The target is the alphaproteobacterial UPF0235 protein A8950_0881: MTPRQVFTSYPGGIRLRLRVQPKSRREGPQGFVAEPDGEWALKFGINAAPEDGKANAAILALLAKRLKVAKTAISVAAGAKDRRKLIDIRGHEGELAAALAAWLAPLCADSTEQES

The starting binder is a nanobody (VHH): QWQLVESGGGLVQAGGSLRLSCTASGFIFSTYYIGWYRQTAGNEREWVALITDGGIIRYADSVKGRFTISRDNAKNTVYLQMNSLKPEDTAVYYCTAGNLRRVTNGKVGYWGQGTPVTVSS

Computed backbone of the complex, before any changes:
Amino acid sequence: MTPRQVFTSYPGGIRLRLRVQPKSRREGPQGFVAEPDGEWALKFGINAAPEDGKANAAILALLAKRLKVAKTAISVAAGAKDRRKLIDIRGHEGELAAALAAWLAPLCADSTEQES
Amino acid sequence: QWQLVESGGGLVQAGGSLRLSCTASGFIFSTYYIGWYRQTAGNEREWVALITDGGIIRYADSVKGRFTISRDNAKNTVYLQMNSLKPEDTAVYYCTAGNLRRVTNGKVGYWGQGTPVTVSS
Repeated sequence: MTPRQVFTSYPGGIRLRLRVQPKSRREGPQGFVAEPDGEWALKFGINAAPEDGKANAAILALLAKRLKVAKTAISVAAGAKDRRKLIDIRGHEGELAAALAAWLAPLCADSTEQES
Repeated sequence: QWQLVESGGGLVQAGGSLRLSCTASGFIFSTYYIGWYRQTAGNEREWVALITDGGIIRYADSVKGRFTISRDNAKNTVYLQMNSLKPEDTAVYYCTAGNLRRVTNGKVGYWGQGTPVTVSS
């Protein structure tokens, strides 16, 4: 049984799942959410509407800055006009996964015992 | 039950060294990334270093060349060797463990309780 994933890896990069939170005061990662298809997505705040081309441009710019990759290495693979977006990021998949982990770990809850 | 326990913090003079340890129990440690973060009063937690389950290591620019992260999966432990310490390294240091491929209840991973480090001038 495959664990649920926020992104998938392949030899040329990763595919990141986003759930856009529009009209957000703070742009960028906000947490994680389970989607109806049983997969997980990164909640991602933006100020613009999710169907707006400016929203996509802002997402790609922030991702490129935080992951330290060229904007040309990042594209919207699906959901350009939808809150649910798939983002392709070209590069070494292990390095990209490490950069995501470093960026997103503050979204983890504070230490609380987890029932098994 | 999942637990993370930091140790090795304390008071040290500038230029000195400390080694922090983070020991985990209750989970398959080898499939998790382990990271160190630090926090000063009134500020957000700042990333310091990370080591992935595949052995990829990254450091914040402010600690590169001075800090070394390593992991021992057999002991479920990650170490942070901190050399050439500066007063600005003073903070509470937290370890965290996570797995972006195993999200449960909206949580990617977990934090330890923290170990305070004070670097005096």

At the site, the nanobody's CDR1, CDR2 and framework cover a helical stretch of the target from G94 to A109. CDR3 reaches the target's N-terminal segment and its aromatic strand residues F7, F32 and W40. Numbering runs sequentially along each chain rather than following an antibody scheme.

All structures and binding effects here are computed by modelling and scoring interfaces, not measured. Each design modifies the incumbent, the best sequence so far, and its replacements carry forward only if it ranks better.

## Design 1

Problem: What do V103Q and V108L in CDR3 do together?

Solution: The design ranks worse. Binder V103 rests against target W40, and binder V108 against target F32 and C108. A polar glutamine may suit this hydrophobic patch poorly, but the variant has no reliable pose, and neither replacement can be singled out.

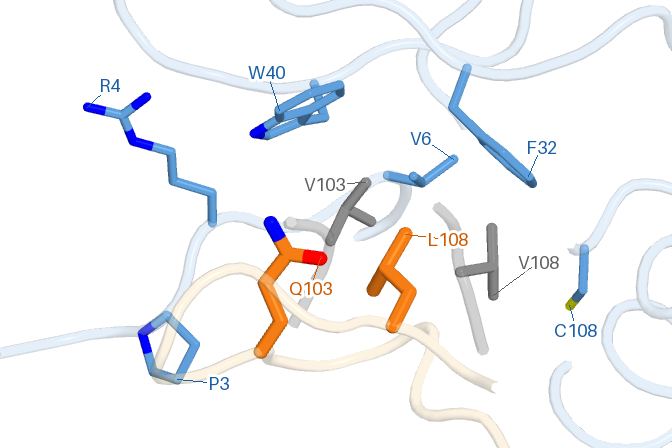
V103Q and V108L are laid onto the earlier pose near target F32, W40 and C108, with old side chains gray, new ones orange and target residues blue. Only one of the repeated predictions is pictured each time, with dashes for its possible hydrogen bonds; the text follows the consensus of the predictions, so the two can differ.

## Design 2

Problem: How does CDR3 respond to N105F with Y110H?

Solution: Predicted binding is about the same, so the incumbent stays. Binder N105 has no steady partner, whereas F105 meets target W40. H110 loses the tyrosine's faint contact with target C108 and T112. Meanwhile, binder V103 trades target W40 for F32, and binder L100 loses its backbone hydrogen bond to target V6, so gains and losses may cancel.

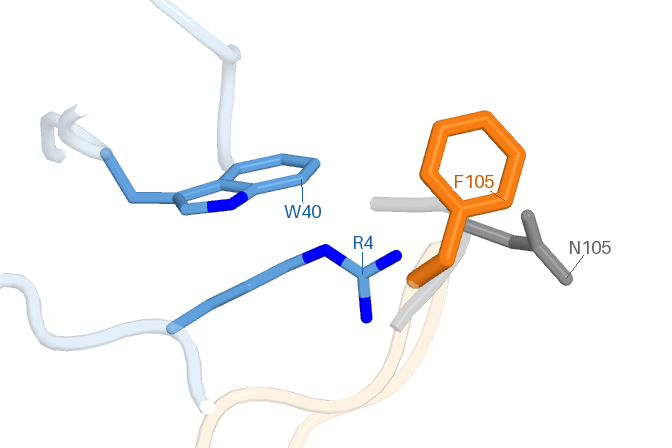
N105F is shown with target R4 and W40.

## Design 3

Problem: What happens when K107F puts an aromatic ring into CDR3?

Solution: Predicted binding is weaker. Binder K107 has no steady target contact to lose, and the variant cannot be placed with confidence, so the contacts leave this result unexplained.

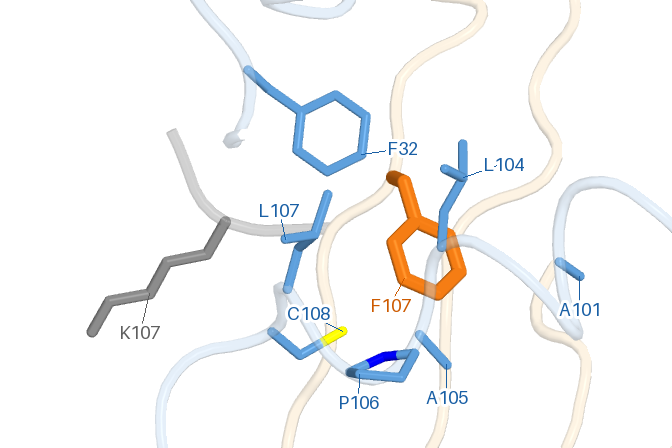
K107F is laid onto the earlier pose, with target F32, A105 and C108.

## Design 4

Problem: Does the similarly shaped CDR3 replacement V103T matter?

Solution: Yes, it is inferior by the score. Threonine swaps a methyl for a hydroxyl on the side chain that meets target W40. The new pose is uncertain, but the result suggests that the indole ring favors a nonpolar neighbor.

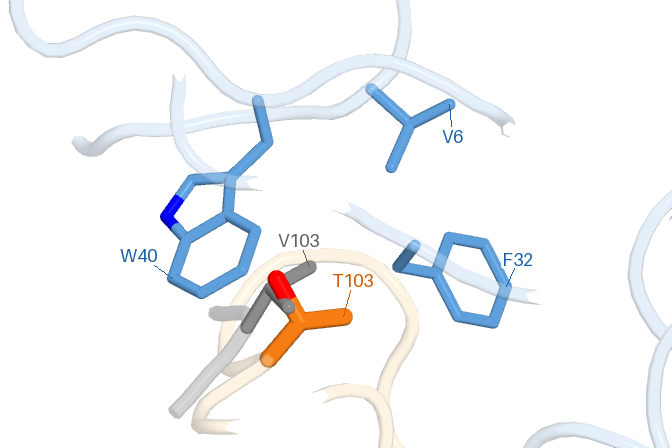
V103T is shown with target V6, F32 and W40.

## Design 5

Problem: How do L100M and G106I in CDR3 fare?

Solution: They are predicted to diminish binding. Binder L100 nestles among target F7, F32, L100 and L104, while binder G106 grazes target W40. Flexible methionine may fit less snugly, or isoleucine may crowd the loop. Without a dependable pose, both remain guesses.

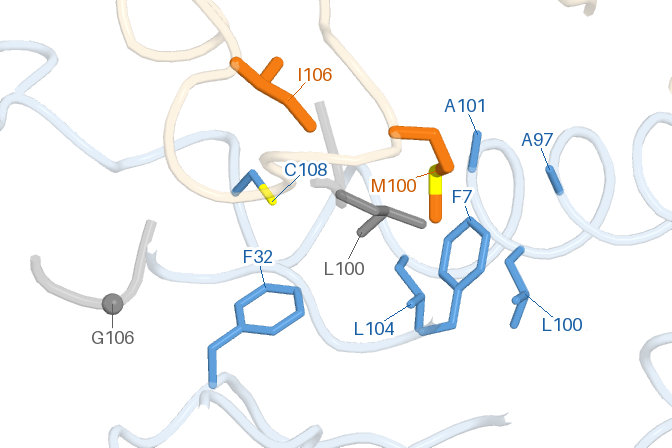
L100M and G106I are shown with target F7, F32 and L104.

## Design 6

Problem: What follows from I56L in CDR2 plus G109P in CDR3?

Solution: The pair ranks worse, and its placement is uncertain. Binder I56 lies against target G94, E95 and A98, and binder G109 brushes target C108. Leucine moves the side-chain branch, while proline restricts the backbone and removes its amide hydrogen. Either could be responsible.

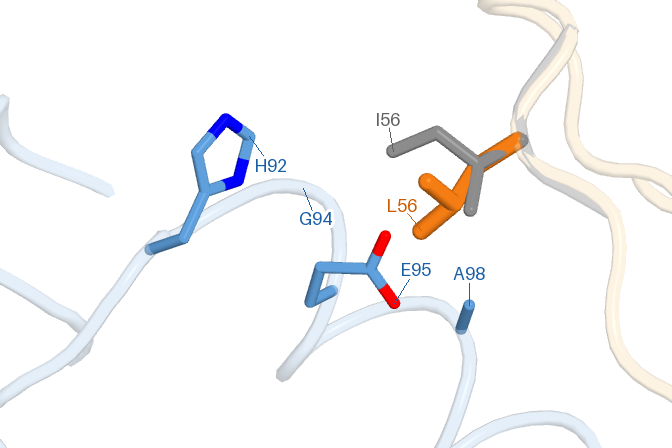
I56L is laid onto the earlier pose beside target G94, E95 and A98.

## Design 7

Problem: What about Y33F in CDR1 with V103I in CDR3?

Solution: Predicted binding is far stronger, and this design becomes the incumbent. Binder F33 keeps the tyrosine's contacts with target A101 and A105 and adds C108. Binder I103 still meets target W40, and now lies against target R4 and forms a backbone hydrogen bond with it. Another backbone bond joins binder G109 to target C108. Both replacements increase hydrophobicity, which plausibly suits these surfaces, though their separate contributions are unknown.

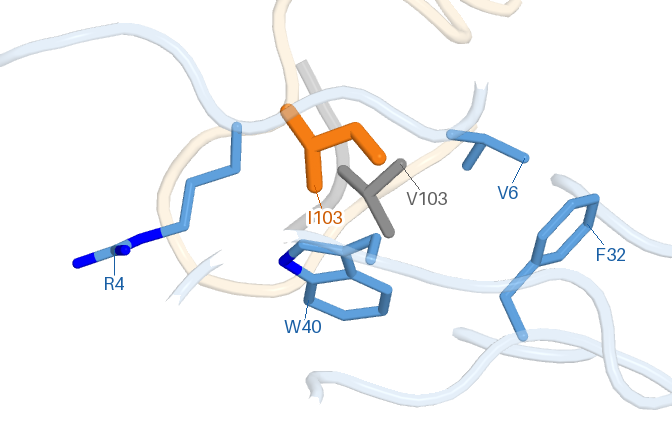
V103I is shown with target R4, V6, F32 and W40.

## Design 8

Problem: What comes of removing a CDR3 charge with R101Q?

Solution: The modelled interface improves, and Q101 carries forward. In the incumbent, binder R101 simply leans on target F7. Glutamine keeps that contact and hydrogen-bonds to target S9 and the F7 backbone, while its own backbone bonds to target Q5. A shorter side chain that both donates and accepts hydrogen bonds seems well matched to this strand.

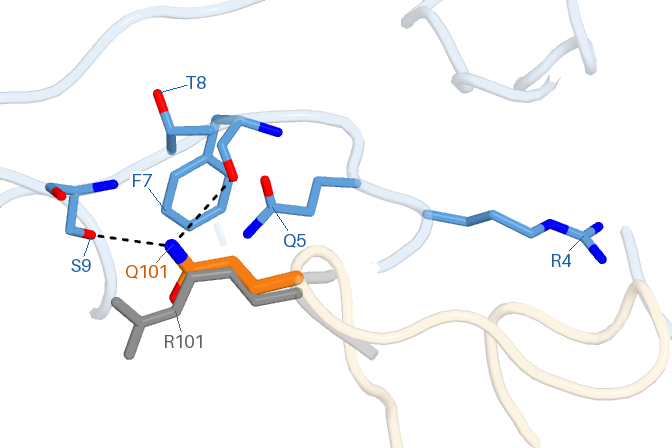
R101Q is shown with target Q5, F7 and S9.

## Design 9

Problem: How does the CDR3 replacement V108L behave on its own?

Solution: It ranks worse. Binder V108 touches target F32, W40 and C108, but leucine loses W40, and the backbone of binder Q101 loses its bond to target Q5. The longer side chain may fit awkwardly and nudge the loop.

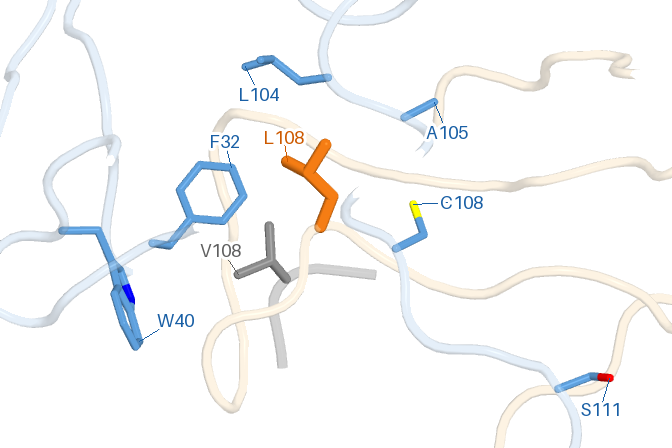
V108L is shown with target F32, W40 and C108.

## Design 10

Problem: What is the effect of G106W in CDR3?

Solution: The modelled interface deteriorates sharply. Where glycine only skims target W40, tryptophan presses against target A34 and W40. However, the pose shifts: binder L100 loses its packing and backbone bond with target V6, and binder I56 leaves target A98. The added bulk appears to win local contact at the expense of the wider fit.

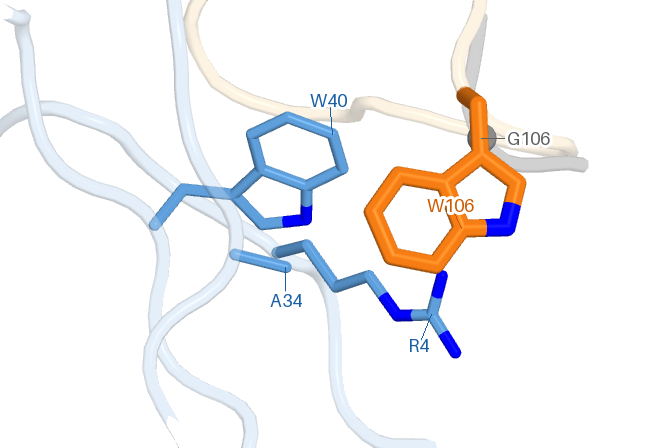
G106W is shown with target R4, A34 and W40.

## Design 11

Problem: How do the adjacent CDR3 replacements K107R and V108P fare?

Solution: They are predicted to boost binding, and both join the incumbent. Binder K107 only grazes target T112, whereas R107 hydrogen-bonds to the backbone of target A109. Binder P108 retains valine's contacts with target F32, W40 and C108 and adds S111. Binder R58 also gains a bond to the backbone of target E95. Arginine's reach, proline's compact rigidity or both may help.

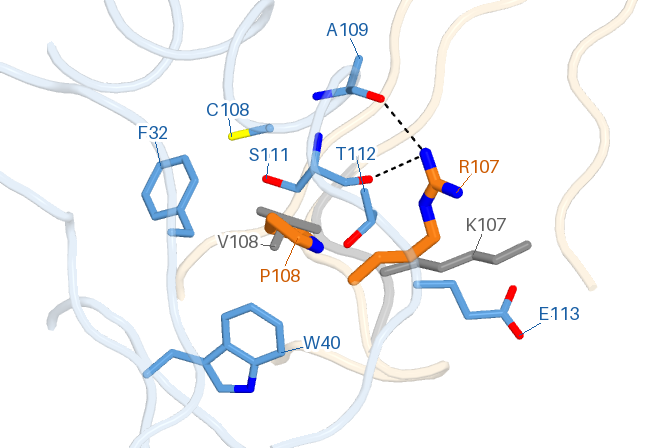
K107R and V108P are shown with target F32, W40, A109 and S111.

## Design 12

Problem: What do R58K in CDR2 and Y110H in CDR3 change?

Solution: The design is inferior by the score. Binder K58 keeps the salt bridge with target E95 but loses the bond to its backbone, and its packing moves from target A99 to A98. Binder position 110 has only glancing contact with target A109 either way. Arginine's extra hydrogen-bond donors may matter, although the pair does not isolate this.

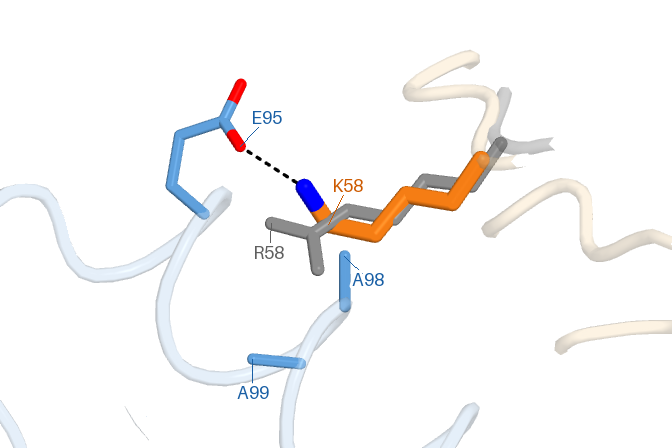
R58K is shown with target E95, A98 and A99.

## Design 13

Problem: What if F33Y in CDR1 and I103V in CDR3 restore the starting residues?

Solution: Predicted binding is far weaker. Both positions keep their partners, but binder R107 loses its bond to target A109, and binder P108 parts from target F32 and W40. One or both incumbent residues may therefore help seat the rest of CDR3.

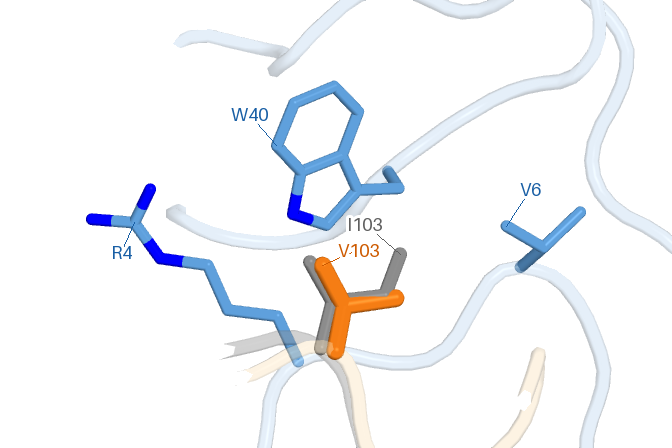
I103V is shown with target R4, V6 and W40.

## Design 14

Problem: What does N105F do alone in the present CDR3?

Solution: It ranks far worse. Binder N105 scarcely reaches target E113, while F105 settles against target R4 in a shifted pose. Binder D61 gains a salt bridge with target K68, but binder K64 approaches that same positive charge. Binder F33 loses target A105, binder I56 loses target A98, and binder R58 loses its bond to the target E95 backbone. This disturbance along the helix probably outweighs the gains. The contrast with design 2 suggests that the surrounding sequence matters.

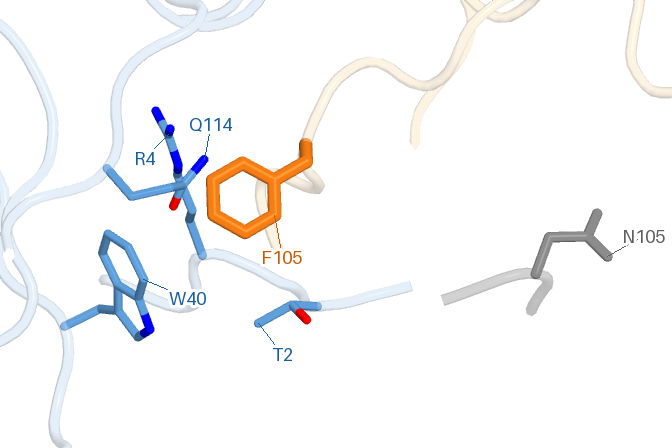
N105F is shown with target R4 and W40, with the old binder laid onto the new pose.

## Design 15

Problem: How does CDR3 take R107Y with G109T?

Solution: The design is far inferior by the score and yields no trustworthy pose. In the incumbent, R107 and G109 bond to the backbone of target A109 and C108, respectively. Tyrosine may fail to reproduce arginine's bond, or threonine may resist a backbone shape that glycine adopts easily.

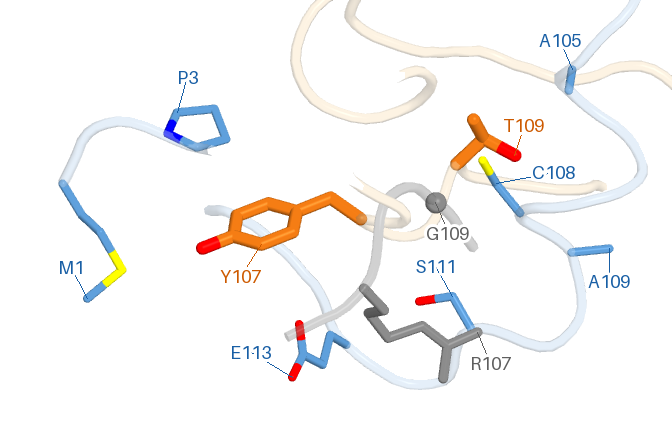
R107Y and G109T are shown with target C108, A109 and S111.

## Design 16

Problem: What happens when L100D and G106K add charges to CDR3?

Solution: They are predicted to diminish binding greatly, and the pose is unresolved. Binder L100 sits among target V6, F7, F32 and C108, where burying an aspartate would likely be costly. Binder G106 lightly touches target W40, T112 and E113, and lysine could also crowd that spot.

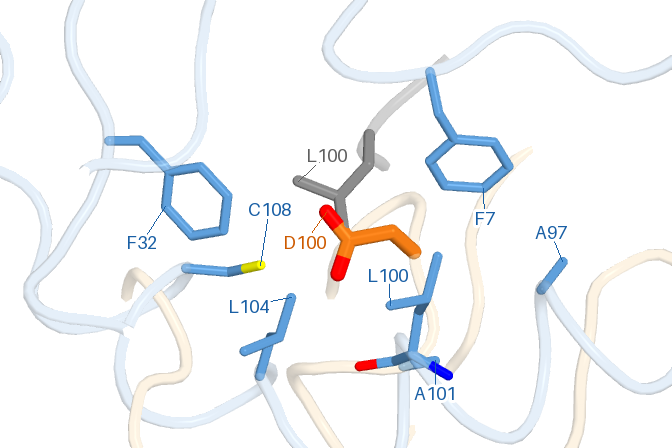
L100D is laid onto the earlier pose among target F7, F32 and C108.

## Design 17

Problem: Does trading a hydroxyl for a methyl with T52V in CDR2 make a difference?

Solution: Yes, the modelled interface deteriorates markedly. Either residue contacts target A98, and binder F33 gains target C108, but binder R58 loses its bond to the backbone of target E95. The hydroxyl may help organize CDR2, though these small contact changes hardly explain so large a drop.

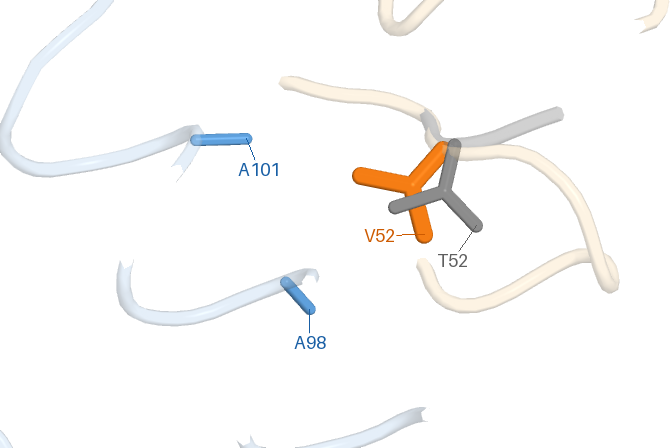
T52V is shown with target A98 and A101.

## Design 18

Problem: What results from R58Q in CDR2 with I103E in CDR3?

Solution: Predicted binding is much weaker, with no pose that can be relied on. Neutral glutamine cannot keep binder R58's salt bridge with target E95. Glutamate puts a charge where binder I103 offers a nonpolar surface to target R4 and W40. Either change could account for the loss.

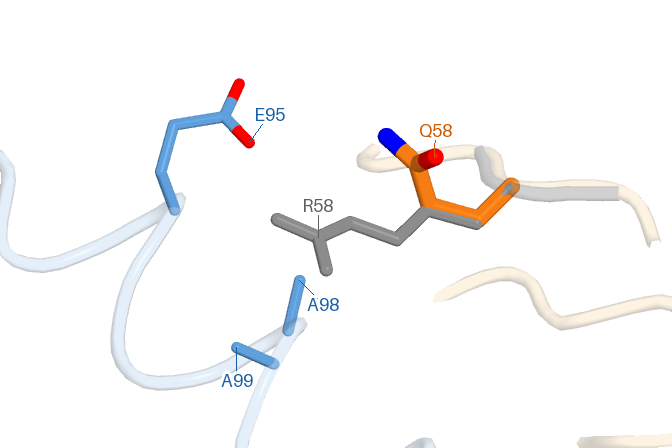
R58Q is laid onto the earlier pose beside target E95, A98 and A99.

## What this target wants

The best overall is design 11, which carries Y33F, R101Q, V103I, K107R and V108P. It ranks far better than the start, and its interface is predicted with confidence.

Its sequence is: QWQLVESGGGLVQAGGSLRLSCTASGFIFSTYFIGWYRQTAGNEREWVALITDGGIIRYADSVKGRFTISRDNAKNTVYLQMNSLKPEDTAVYYCTAGNLQRITNGRPGYWGQGTPVTVSS

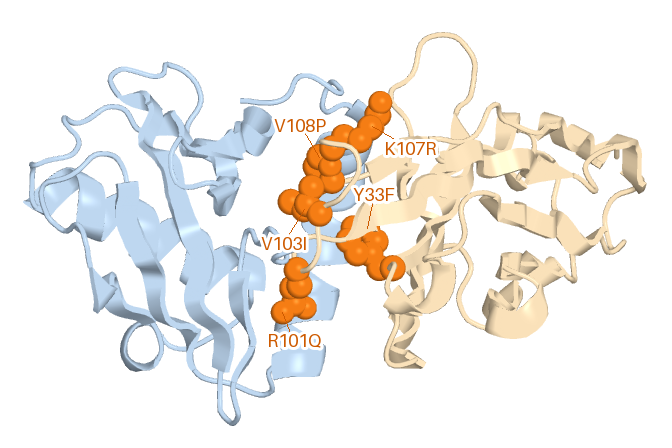
The whole final complex shows the target in pale blue, the binder in pale orange and the side chains that differ from the start as orange spheres.

Along the target's alanine-rich helix, the predictions favor a largely hydrophobic binder face made of F33, Y37, W47, L50, I56 and W111, although none of these is tested alone. They also favor threonine at binder position 52 and arginine at 58, which engages both the charge and the backbone of target E95.

In CDR3, they favor closely fitting nonpolar residues against target F7, F32 and W40: leucine at 100, isoleucine at 103 and compact proline at 108. Hydrogen bonds surround this core. The side chains of binder Q101 and R107 reach the target's strand and helix end, and the backbones of binder L100, I103 and G109 pair with target V6, R4 and C108.

The predictions disfavor designs with polar or charged residues at binder positions 100 and 103, aromatic rings at 107, leucine at 108, or side chains in place of glycines 106 and 109, though much of this evidence comes from paired replacements. Phenylalanine at 105 is at best neutral. Overall, they favor keeping the helix contacts and backbone hydrogen bonds intact over adding bulk for a new contact.